The starting design is an antibody Fv, modelled against a helix-hairpin-helix domain-containing protein from Odoribacteraceae. All structures and binding effects described here are computed, not measured. Residues are numbered sequentially along each chain, not by an antibody scheme.

Target: MLVKINKPLKGYGYFGGETAELPDDVAAKFINSGAAIMIQKTEGGEDDNTLPEDLPMRDLLYENGYESVEQILDAKETLTDVKGIGNASACRIIEFCGNYEG

Starting design: VH: EVQLVESGPALVKPTQTLTLTCSFSGFSLSSSNIYVSWIRQPPGKALEWLALINADPNFNYITYSSSLKTRLTISKDTSKSQVVLTMTNMDPVDTATYYCARLISNARRRYYEFDLWGRGTLVTVSS VL: QPVLTQPPSASGTPGQRVTISCSGSSSNIGSSTVSWYQQVPGTAPKLLIYGDDRRPSGVPDRFSGSKSATSASLAISGLQSEDEADYYCAAVDTDDDPTMVFGGGTKLTVL

Predicted starting complex, target first:
Amino acid sequence: MLVKINKPLKGYGYFGGETAELPDDVAAKFINSGAAIMIQKTEGGEDDNTLPEDLPMRDLLYENGYESVEQILDAKETLTDVKGIGNASACRIIEFCGNYEG
Amino acid sequence: EVQLVESGPALVKPTQTLTLTCSFSGFSLSSSNIYVSWIRQPPGKALEWLALINADPNFNYITYSSSLKTRLTISKDTSKSQVVLTMTNMDPVDTATYYCARLISNARRRYYEFDLWGRGTLVTVSS
Amino acid sequence: QPVLTQPPSASGTPGQRVTISCSGSSSNIGSSTVSWYQQVPGTAPKLLIYGDDRRPSGVPDRFSGSKSATSASLAISGLQSEDEADYYCAAVDTDDDPTMVFGGGTKLTVL
Repeated sequence: MLVKINKPLKGYGYFGGETAELPDDVAAKFINSGAAIMIQKTEGGEDDNTLPEDLPMRDLLYENGYESVEQILDAKETLTDVKGIGNASACRIIEFCGNYEG
Repeated sequence: EVQLVESGPALVKPTQTLTLTCSFSGFSLSSSNIYVSWIRQPPGKALEWLALINADPNFNYITYSSSLKTRLTISKDTSKSQVVLTMTNMDPVDTATYYCARLISNARRRYYEFDLWGRGTLVTVSS
Repeated sequence: QPVLTQPPSASGTPGQRVTISCSGSSSNIGSSTVSWYQQVPGTAPKLLIYGDDRRPSGVPDRFSGSKSATSASLAISGLQSEDEADYYCAAVDTDDDPTMVFGGGTKLTVL
């Protein structure tokens, strides 16, 4: 069950404000105590992938340790070192990131 | 460029209140699973975590070091891209370099990482 | 104070493998993942390992992490003189409200 954590429960160690996917029994404990609210899981999204959903090569970048637009722009000189990213793809990624407003 | 910059007084007298500001650029506190944290390091000693605050403009989550929580207050101004730490009743043992750092969380994977650090600011507590 | 225990020092010669331990409890290392930080003297810490064993971009593959139960280990293979630094482990602690905790640090000397 996908939830937004409002406050921690003792022994579980989630920070407030985290979006977490919890086992249904754990989620019920949080929700019944008012410590979390259920949220609708978006179709096709990876909850721990913080990259924009329309970023070119999104999943490949995430699997290679890129988790933000800023990180990608900081590493623009080395994007082609990622297996599967050639010059054309790198240019598209950099253009997307340079125009991205969040 | 993504960066964090600490600012505040270099010298504080015993019993005074320390106020430190973390100014950040190149990222927003509006994203889920992003936190700003304060960590200090006395000269020649270990890192000590102090506090964190979440980014959500509609929600305010704060947690403090258990041993220091009665002396600490953390707040944010998301419109200025700033986080402020206040520490009361300063003592010479609080002399340290104070770091502002970004914590990235992934609660599903239980990953928690300080991926970006400021350069730190030295605060000396002395008469 | 955090209960993450590291040896205060470690040493090795160039080309050797060195390991640095981080001992915790079920309330921290046993309940979440460990991150590791490298601090060259006079500089801010730098993320070296997250999620027990993952390297961020730009960290050489001679750095590796592992975890077993309530203990974690950082390994440095092919030791180089630039690896001389302080190393810290970190985790979430859940003994009370969740907090971040650091180990006491390990000073690595390259002989």

The Fv sits over a target loop and the strand that follows it. Target Phe15 is surrounded by VH Tyr35, Leu52, Tyr61, Thr63 and Tyr112 and by VL Val92, Pro98 and Met100. Nearby, VH Ser105 and Tyr112 hydrogen-bond to target Glu18.

The first mutant is VH Y112R, in CDR-H3, where the tyrosine lies against target Phe15 and Glu18. The predicted effect on binding is favorable, and it becomes the current lead. Arginine forms a salt bridge with Glu18 and a hydrogen bond to the target Gly13 backbone. Pairing the acid with a full positive charge probably explains the gain.

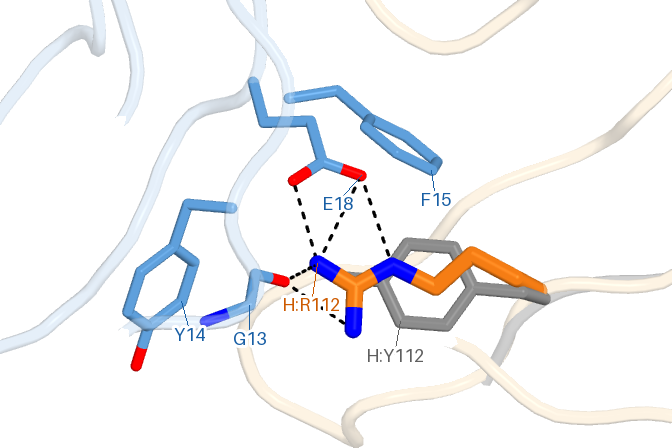
VH Y112R beside target Gly13, Phe15 and Glu18, with the old side chain gray, the new one orange and target residues blue. Each close-up shows one of several predicted models, with close polar atoms joined by dashes; the discussion ignores those that don't recur across predictions.

VL D96Y replaces a CDR-L3 aspartate that only grazes target Lys10 and Gly11. Benchmarked against the current lead, it ranks about equally for predicted binding and is not kept. Tyrosine makes the same marginal contact, so the position seems too peripheral for this change to matter.

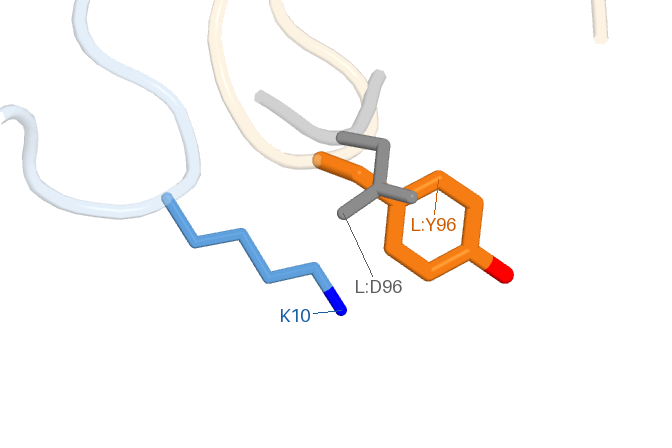
VL D96Y near target Lys10.

The next mutant pairs VH L103I with VL Y50R. Leu103, in CDR-H3, touches target Phe15, while the framework Tyr50 rests on target Thr78 and hydrogen-bonds to Asp81. In the model, this looks like a step backward. The pose shifts, Ile103 has no lasting contact, and Arg50 merely brushes target Gly65. Either loss could be responsible.

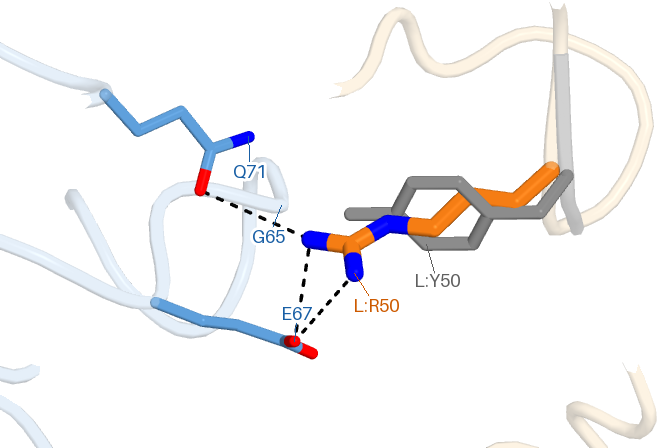
VL Y50R with target Gly65, Glu67 and Gln71.

VH Y35S removes a CDR-H1 ring that contacts target Phe15 and Glu18 and hydrogen-bonds to the Gly16 backbone. The computed call is worse. No reliable pose emerges, but serine is presumably too small to fill the space beside Phe15.

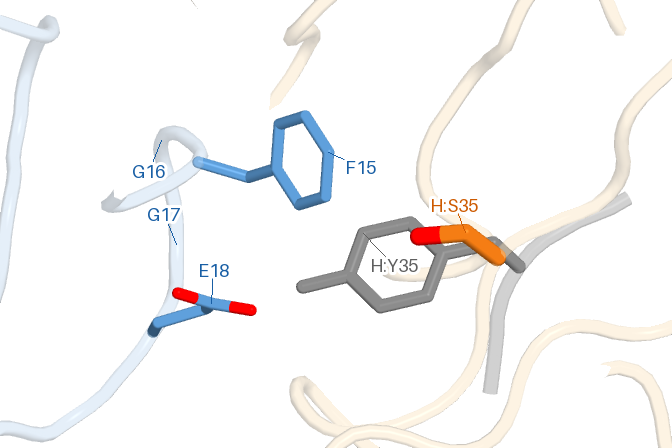
VH Y35S with target Phe15, Gly16 and Glu18.

VL P98Y changes the CDR-L3 proline nestled against target Pro8, Gly13 and Phe15. The effect on binding is predicted to be unfavorable. The complex cannot be placed with confidence. A large ring may crowd the target loop, or CDR-L3 may need proline to hold its shape.

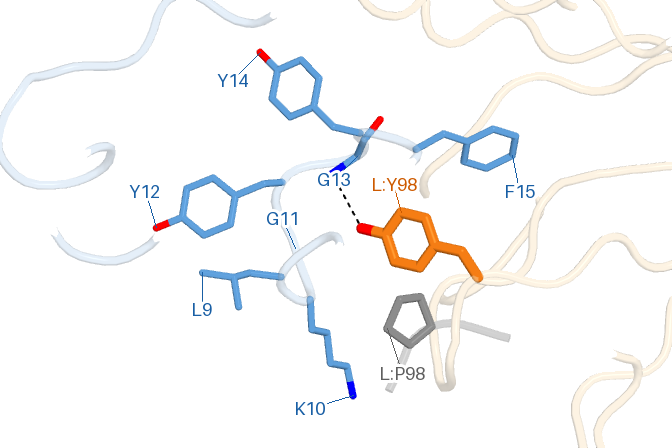
VL P98Y beside the target loop from Leu9 to Phe15.

VL P98F alters the same proline, together with VH A107V at a CDR-H3 alanine touching target Tyr14 and Glu18. This mutant ranks far below the current lead for predicted binding, again without a dependable pose. That fits a poor tolerance for aromatic rings at VL 98, although the bulkier valine may contribute.

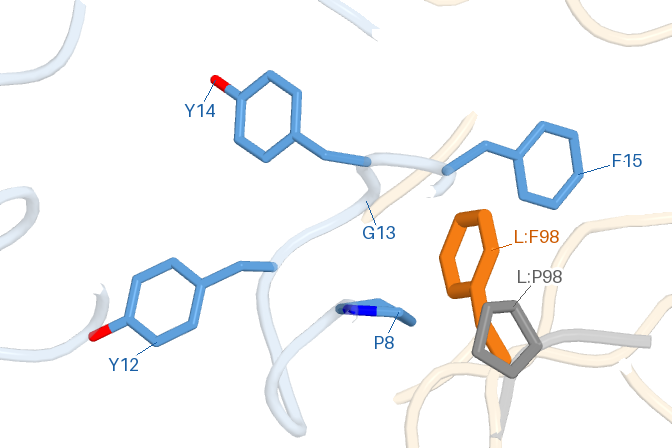
VL P98F with target Pro8, Gly13 and Phe15.

VH F59E is combined with VH L103I. Phe59, in CDR-H2, covers target Asn6, Gly16 and Gly17, and Leu103 meets Phe15. The prediction looks like a wash, and neither substitution is kept. In a shifted pose, Glu59 forms a salt bridge with target Lys4, while Ile103 scarcely reaches Phe15. The new charge pair may offset the lost packing. Since L103I can be tolerated, Y50R is the likelier cause of the earlier drop.

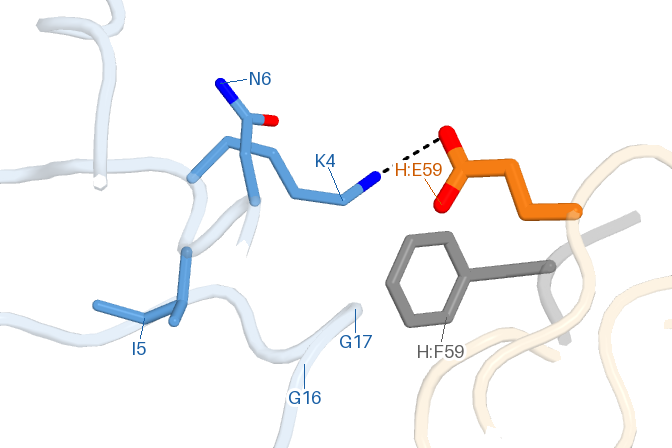
VH F59E with target Lys4, Asn6, Gly16 and Gly17.

VH R108Q and VL Y50F come together, at a CDR-H3 arginine that forms a salt bridge with target Glu21 and the tyrosine bonded to Asp81. The computed call is no real difference, so the current lead stands. Gln108 hydrogen-bonds to the Glu21 backbone, Phe50 stays on Thr78, and VH Arg109 picks up Asp81. These replacement contacts plausibly cover the losses.

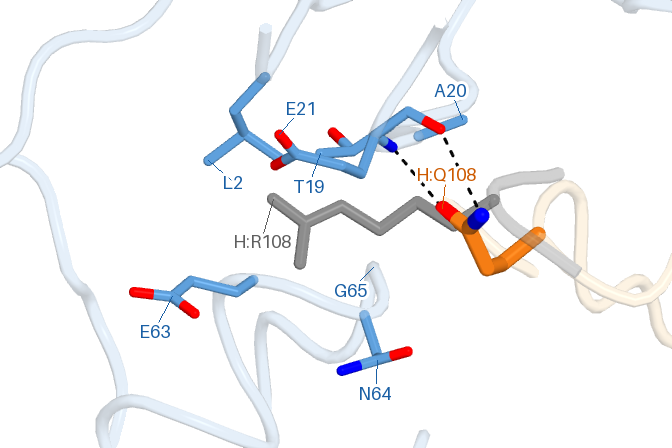
VH R108Q with target Glu21, Glu63 and Gly65.

VH I34F and A107S change a CDR-H1 isoleucine on target Asp74 and the alanine against Tyr14 and Glu18. The predicted effect is neutral, and the pair is dropped. Both new residues keep those contacts, and serine adds a hydrogen bond to the target Thr19 backbone. That bond may do little more than replace one to water.

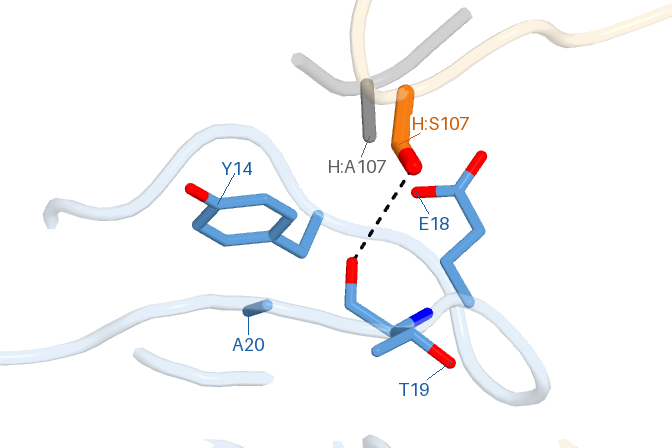
VH A107S with target Tyr14, Glu18 and Thr19.

VH Y35F strips only the hydroxyl from the tyrosine that meets target Phe15, Gly16 and Glu18. It ranks level with the current lead for modelled binding and is not adopted. Phenylalanine still contacts Phe15 but loses the Gly16 hydrogen bond, suggesting that the ring matters more than the hydroxyl.

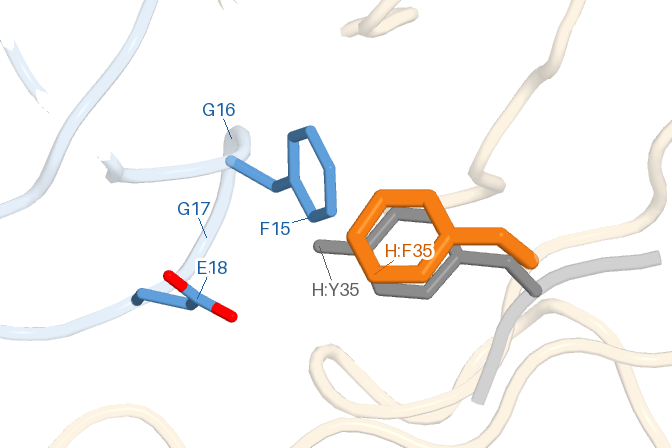
VH Y35F with target Phe15, Gly16 and Glu18.

VH Y35N puts a small amide in place of the same ring. This mutant looks like a step backward in predicted binding. Asparagine hardly reaches target Glu18 and loses Phe15. As with serine, polarity apparently cannot make up for the missing aromatic surface.

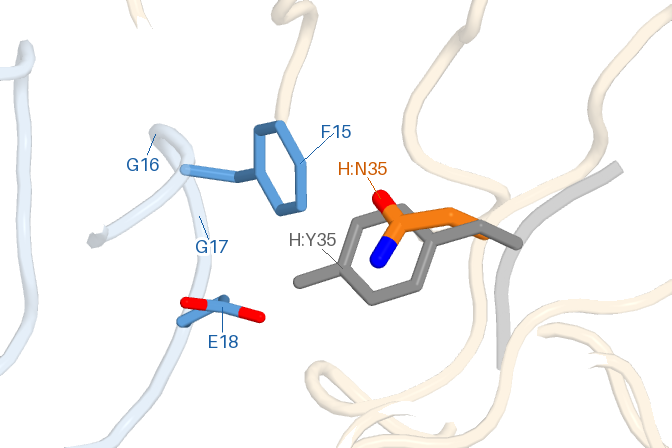
VH Y35N with target Phe15, Gly16 and Glu18.

VH R102K and D115Y sit at opposite ends of CDR-H3. Arg102 hydrogen-bonds to the backbone of target Asp74, and Asp115 has no consistent target contact. The computed call is better, and this mutant becomes the current lead. Lys102 forms a salt bridge with Asp74, and Tyr115 lies against the same helical residue. Charge pairing, added packing and the removal of an acid near an acidic surface could all help, but their shares cannot be separated.

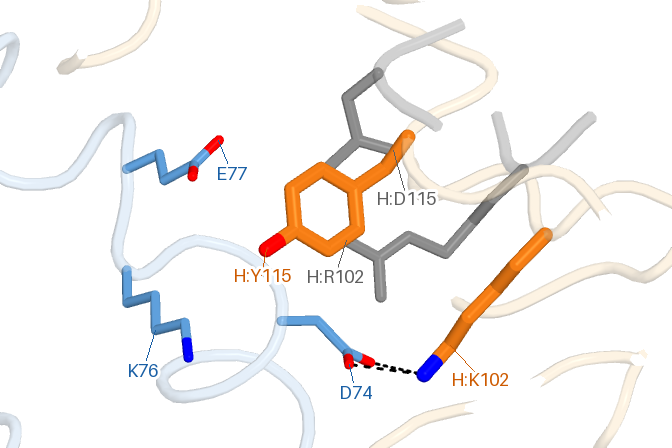
VH R102K and D115Y with target Asp74, Lys76 and Glu77.

VL V92T puts a hydroxyl in place of a methyl on a CDR-L3 residue touching target Phe15. The predicted effect on binding is favorable, and the substitution joins the current lead. The similarly shaped threonine keeps that contact, and elsewhere VH Asn106 gains a hydrogen bond to the target Gly65 backbone. The local contacts do not explain the improvement.

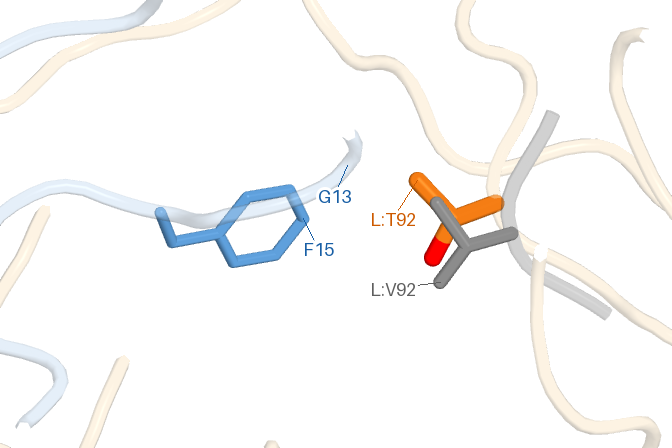
VL V92T with target Gly13 and Phe15.

VH S28R and Y35H both fall in CDR-H1. Ser28 bonds through its backbone to target Glu70, while Tyr35 meets Phe15 and the Gly16 backbone. Against the current lead, predicted binding is about equal, and neither is carried forward. Arg28 only skims target Glu70 and Tyr100. His35 preserves both of the tyrosine's interactions, consistent with a flat ring being what this position needs.

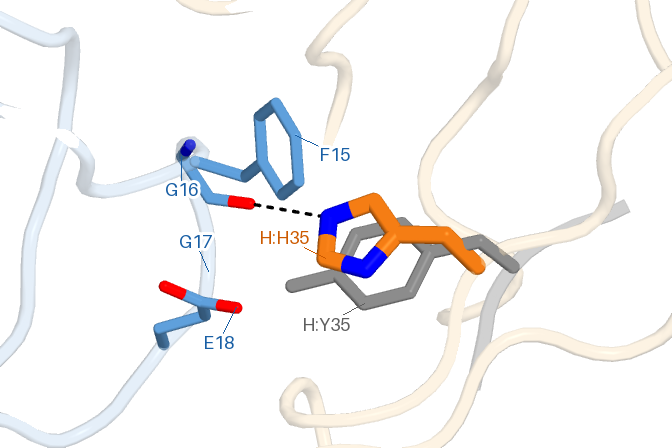
VH Y35H with target Phe15, Gly16 and Glu18.

VH R109Y replaces a CDR-H3 arginine that hydrogen-bonds to target Asn64 and the Asp81 backbone and lies along Tyr66 and Val82. In the model, it looks like a large step backward. Tyrosine finds no stable contact, the pose moves, and VH Ile104 and Asn106 lose their hold on target Asp74 and Gly65. A rigid ring probably cannot reproduce arginine's reach and multiple hydrogen-bond donors.

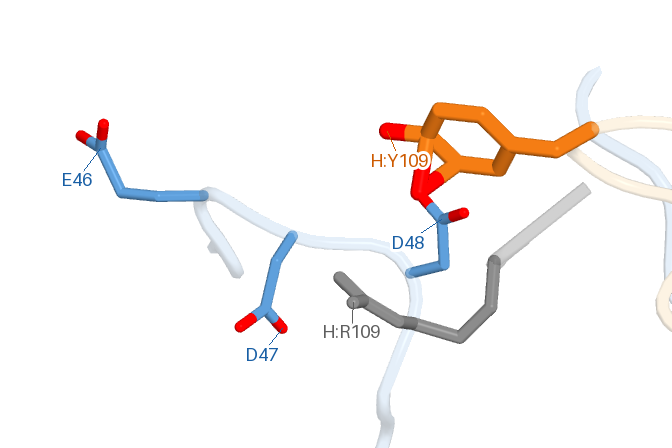
VH R109Y with target Glu46, Asp47 and Asp48.

VH R112Y restores the original tyrosine where arginine now engages target Gly13, Phe15 and Glu18. The computed call is much worse. Tyrosine reaches the same residues and even hydrogen-bonds to Glu18, but the salt bridge is gone, and VH Asn106 and Arg109 lose contacts too. This supports the inference that the positive charge is what counts here.

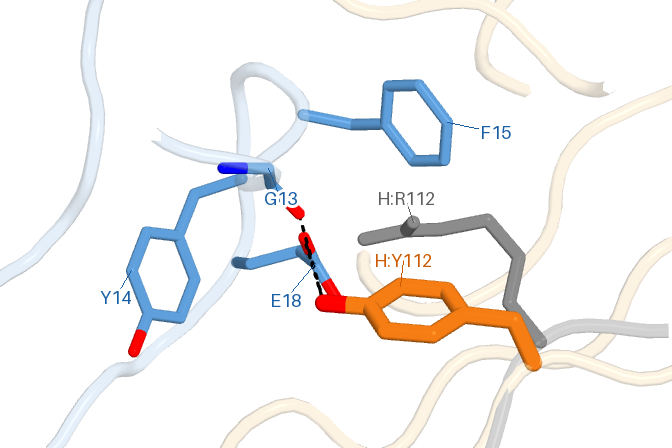
VH R112Y with target Gly13, Phe15 and Glu18.

VH N106D changes a CDR-H3 asparagine that hydrogen-bonds to the backbone of target Asn64 and Gly65. The predicted effect is strongly unfavorable. Aspartate holds no lasting contact, and the salt bridge from VH Arg108 to target Glu21 disappears. Despite its similar shape, aspartate cannot donate hydrogen bonds to backbone carbonyls, and nearby target acids probably repel it.

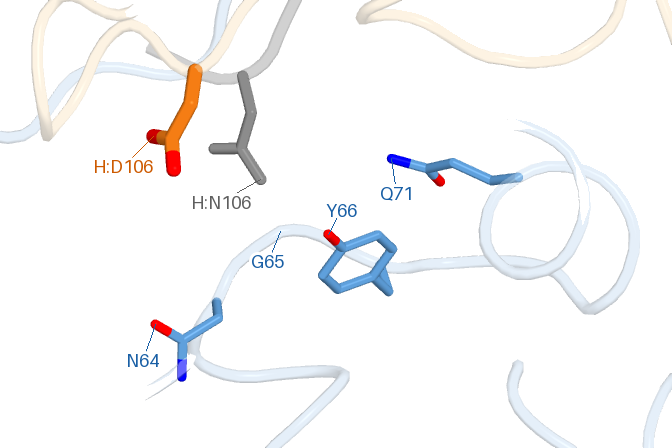
VH N106D with target Asn64, Gly65, Tyr66 and Gln71.

VH I104V and E113Y are both in CDR-H3, where Ile104 rests on target Asp74 and Glu113 makes no regular target contact. This mutant ranks far above the current lead for predicted binding and replaces it. Val104 stays on Asp74, Tyr113 both packs against and hydrogen-bonds to target Thr78, and VH Leu103 regains Phe15. Turning an idle acid into a contacting ring is a plausible cause, but neither substitution is tested alone.

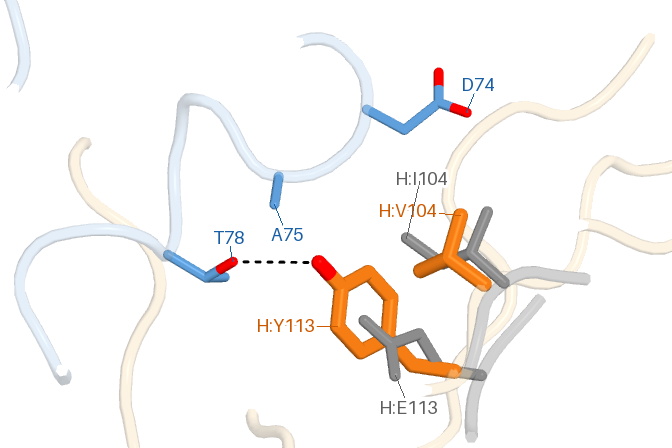
VH I104V and E113Y with target Asp74, Ala75 and Thr78.

That mutant is the best design overall. It carries VH R102K, I104V, Y112R, E113Y and D115Y with VL V92T, has a confidently modelled interface, and is predicted to bind far better than the starting design.

Final design: VH: EVQLVESGPALVKPTQTLTLTCSFSGFSLSSSNIYVSWIRQPPGKALEWLALINADPNFNYITYSSSLKTRLTISKDTSKSQVVLTMTNMDPVDTATYYCAKLVSNARRRYRYFYLWGRGTLVTVSS VL: QPVLTQPPSASGTPGQRVTISCSGSSSNIGSSTVSWYQQVPGTAPKLLIYGDDRRPSGVPDRFSGSKSATSASLAISGLQSEDEADYYCAATDTDDDPTMVFGGGTKLTVL

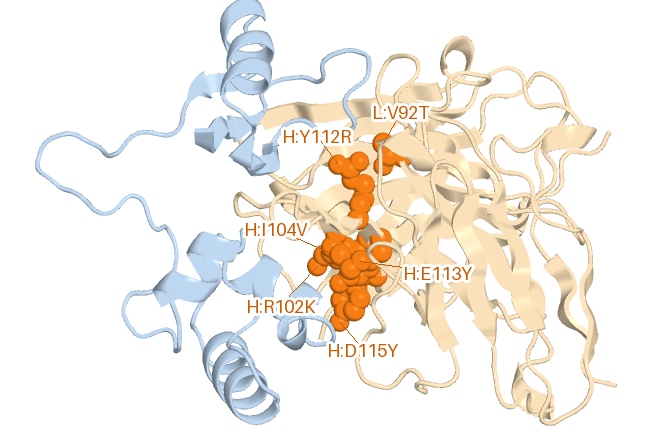
The final complex, with the target pale blue, the binder pale orange and side chains that differ from the start as orange spheres.

The predictions favor a binder that holds two parts of this target. One is the loop around target Phe15, enclosed by hydrophobic residues including VH Leu52, Tyr61 and Leu103 and VL Met100. Here the models favor an aromatic ring at VH 35, proline at VL 98, threonine over valine at VL 92, and arginine at VH 112 to pair with target Glu18.

The other is the acidic, partly helical surface from target Glu63 to Val82. It is best served by hydrogen-bond donors, with asparagine at VH 106 and arginine at VH 109. Lysine at VH 102, valine at VH 104 and tyrosines at VH 113 and 115 also suit the area around target Asp74 and Thr78, though each is supported only as part of a pair.

The predictions argue against small polar residues at VH 35, aromatic rings at VL 98, tyrosine at VH 109 or 112, an acid at VH 106 and, less certainly, arginine at VL 50. Substitutions at the rim, or ones that merely trade one contact for another, tend to leave predicted binding where it was.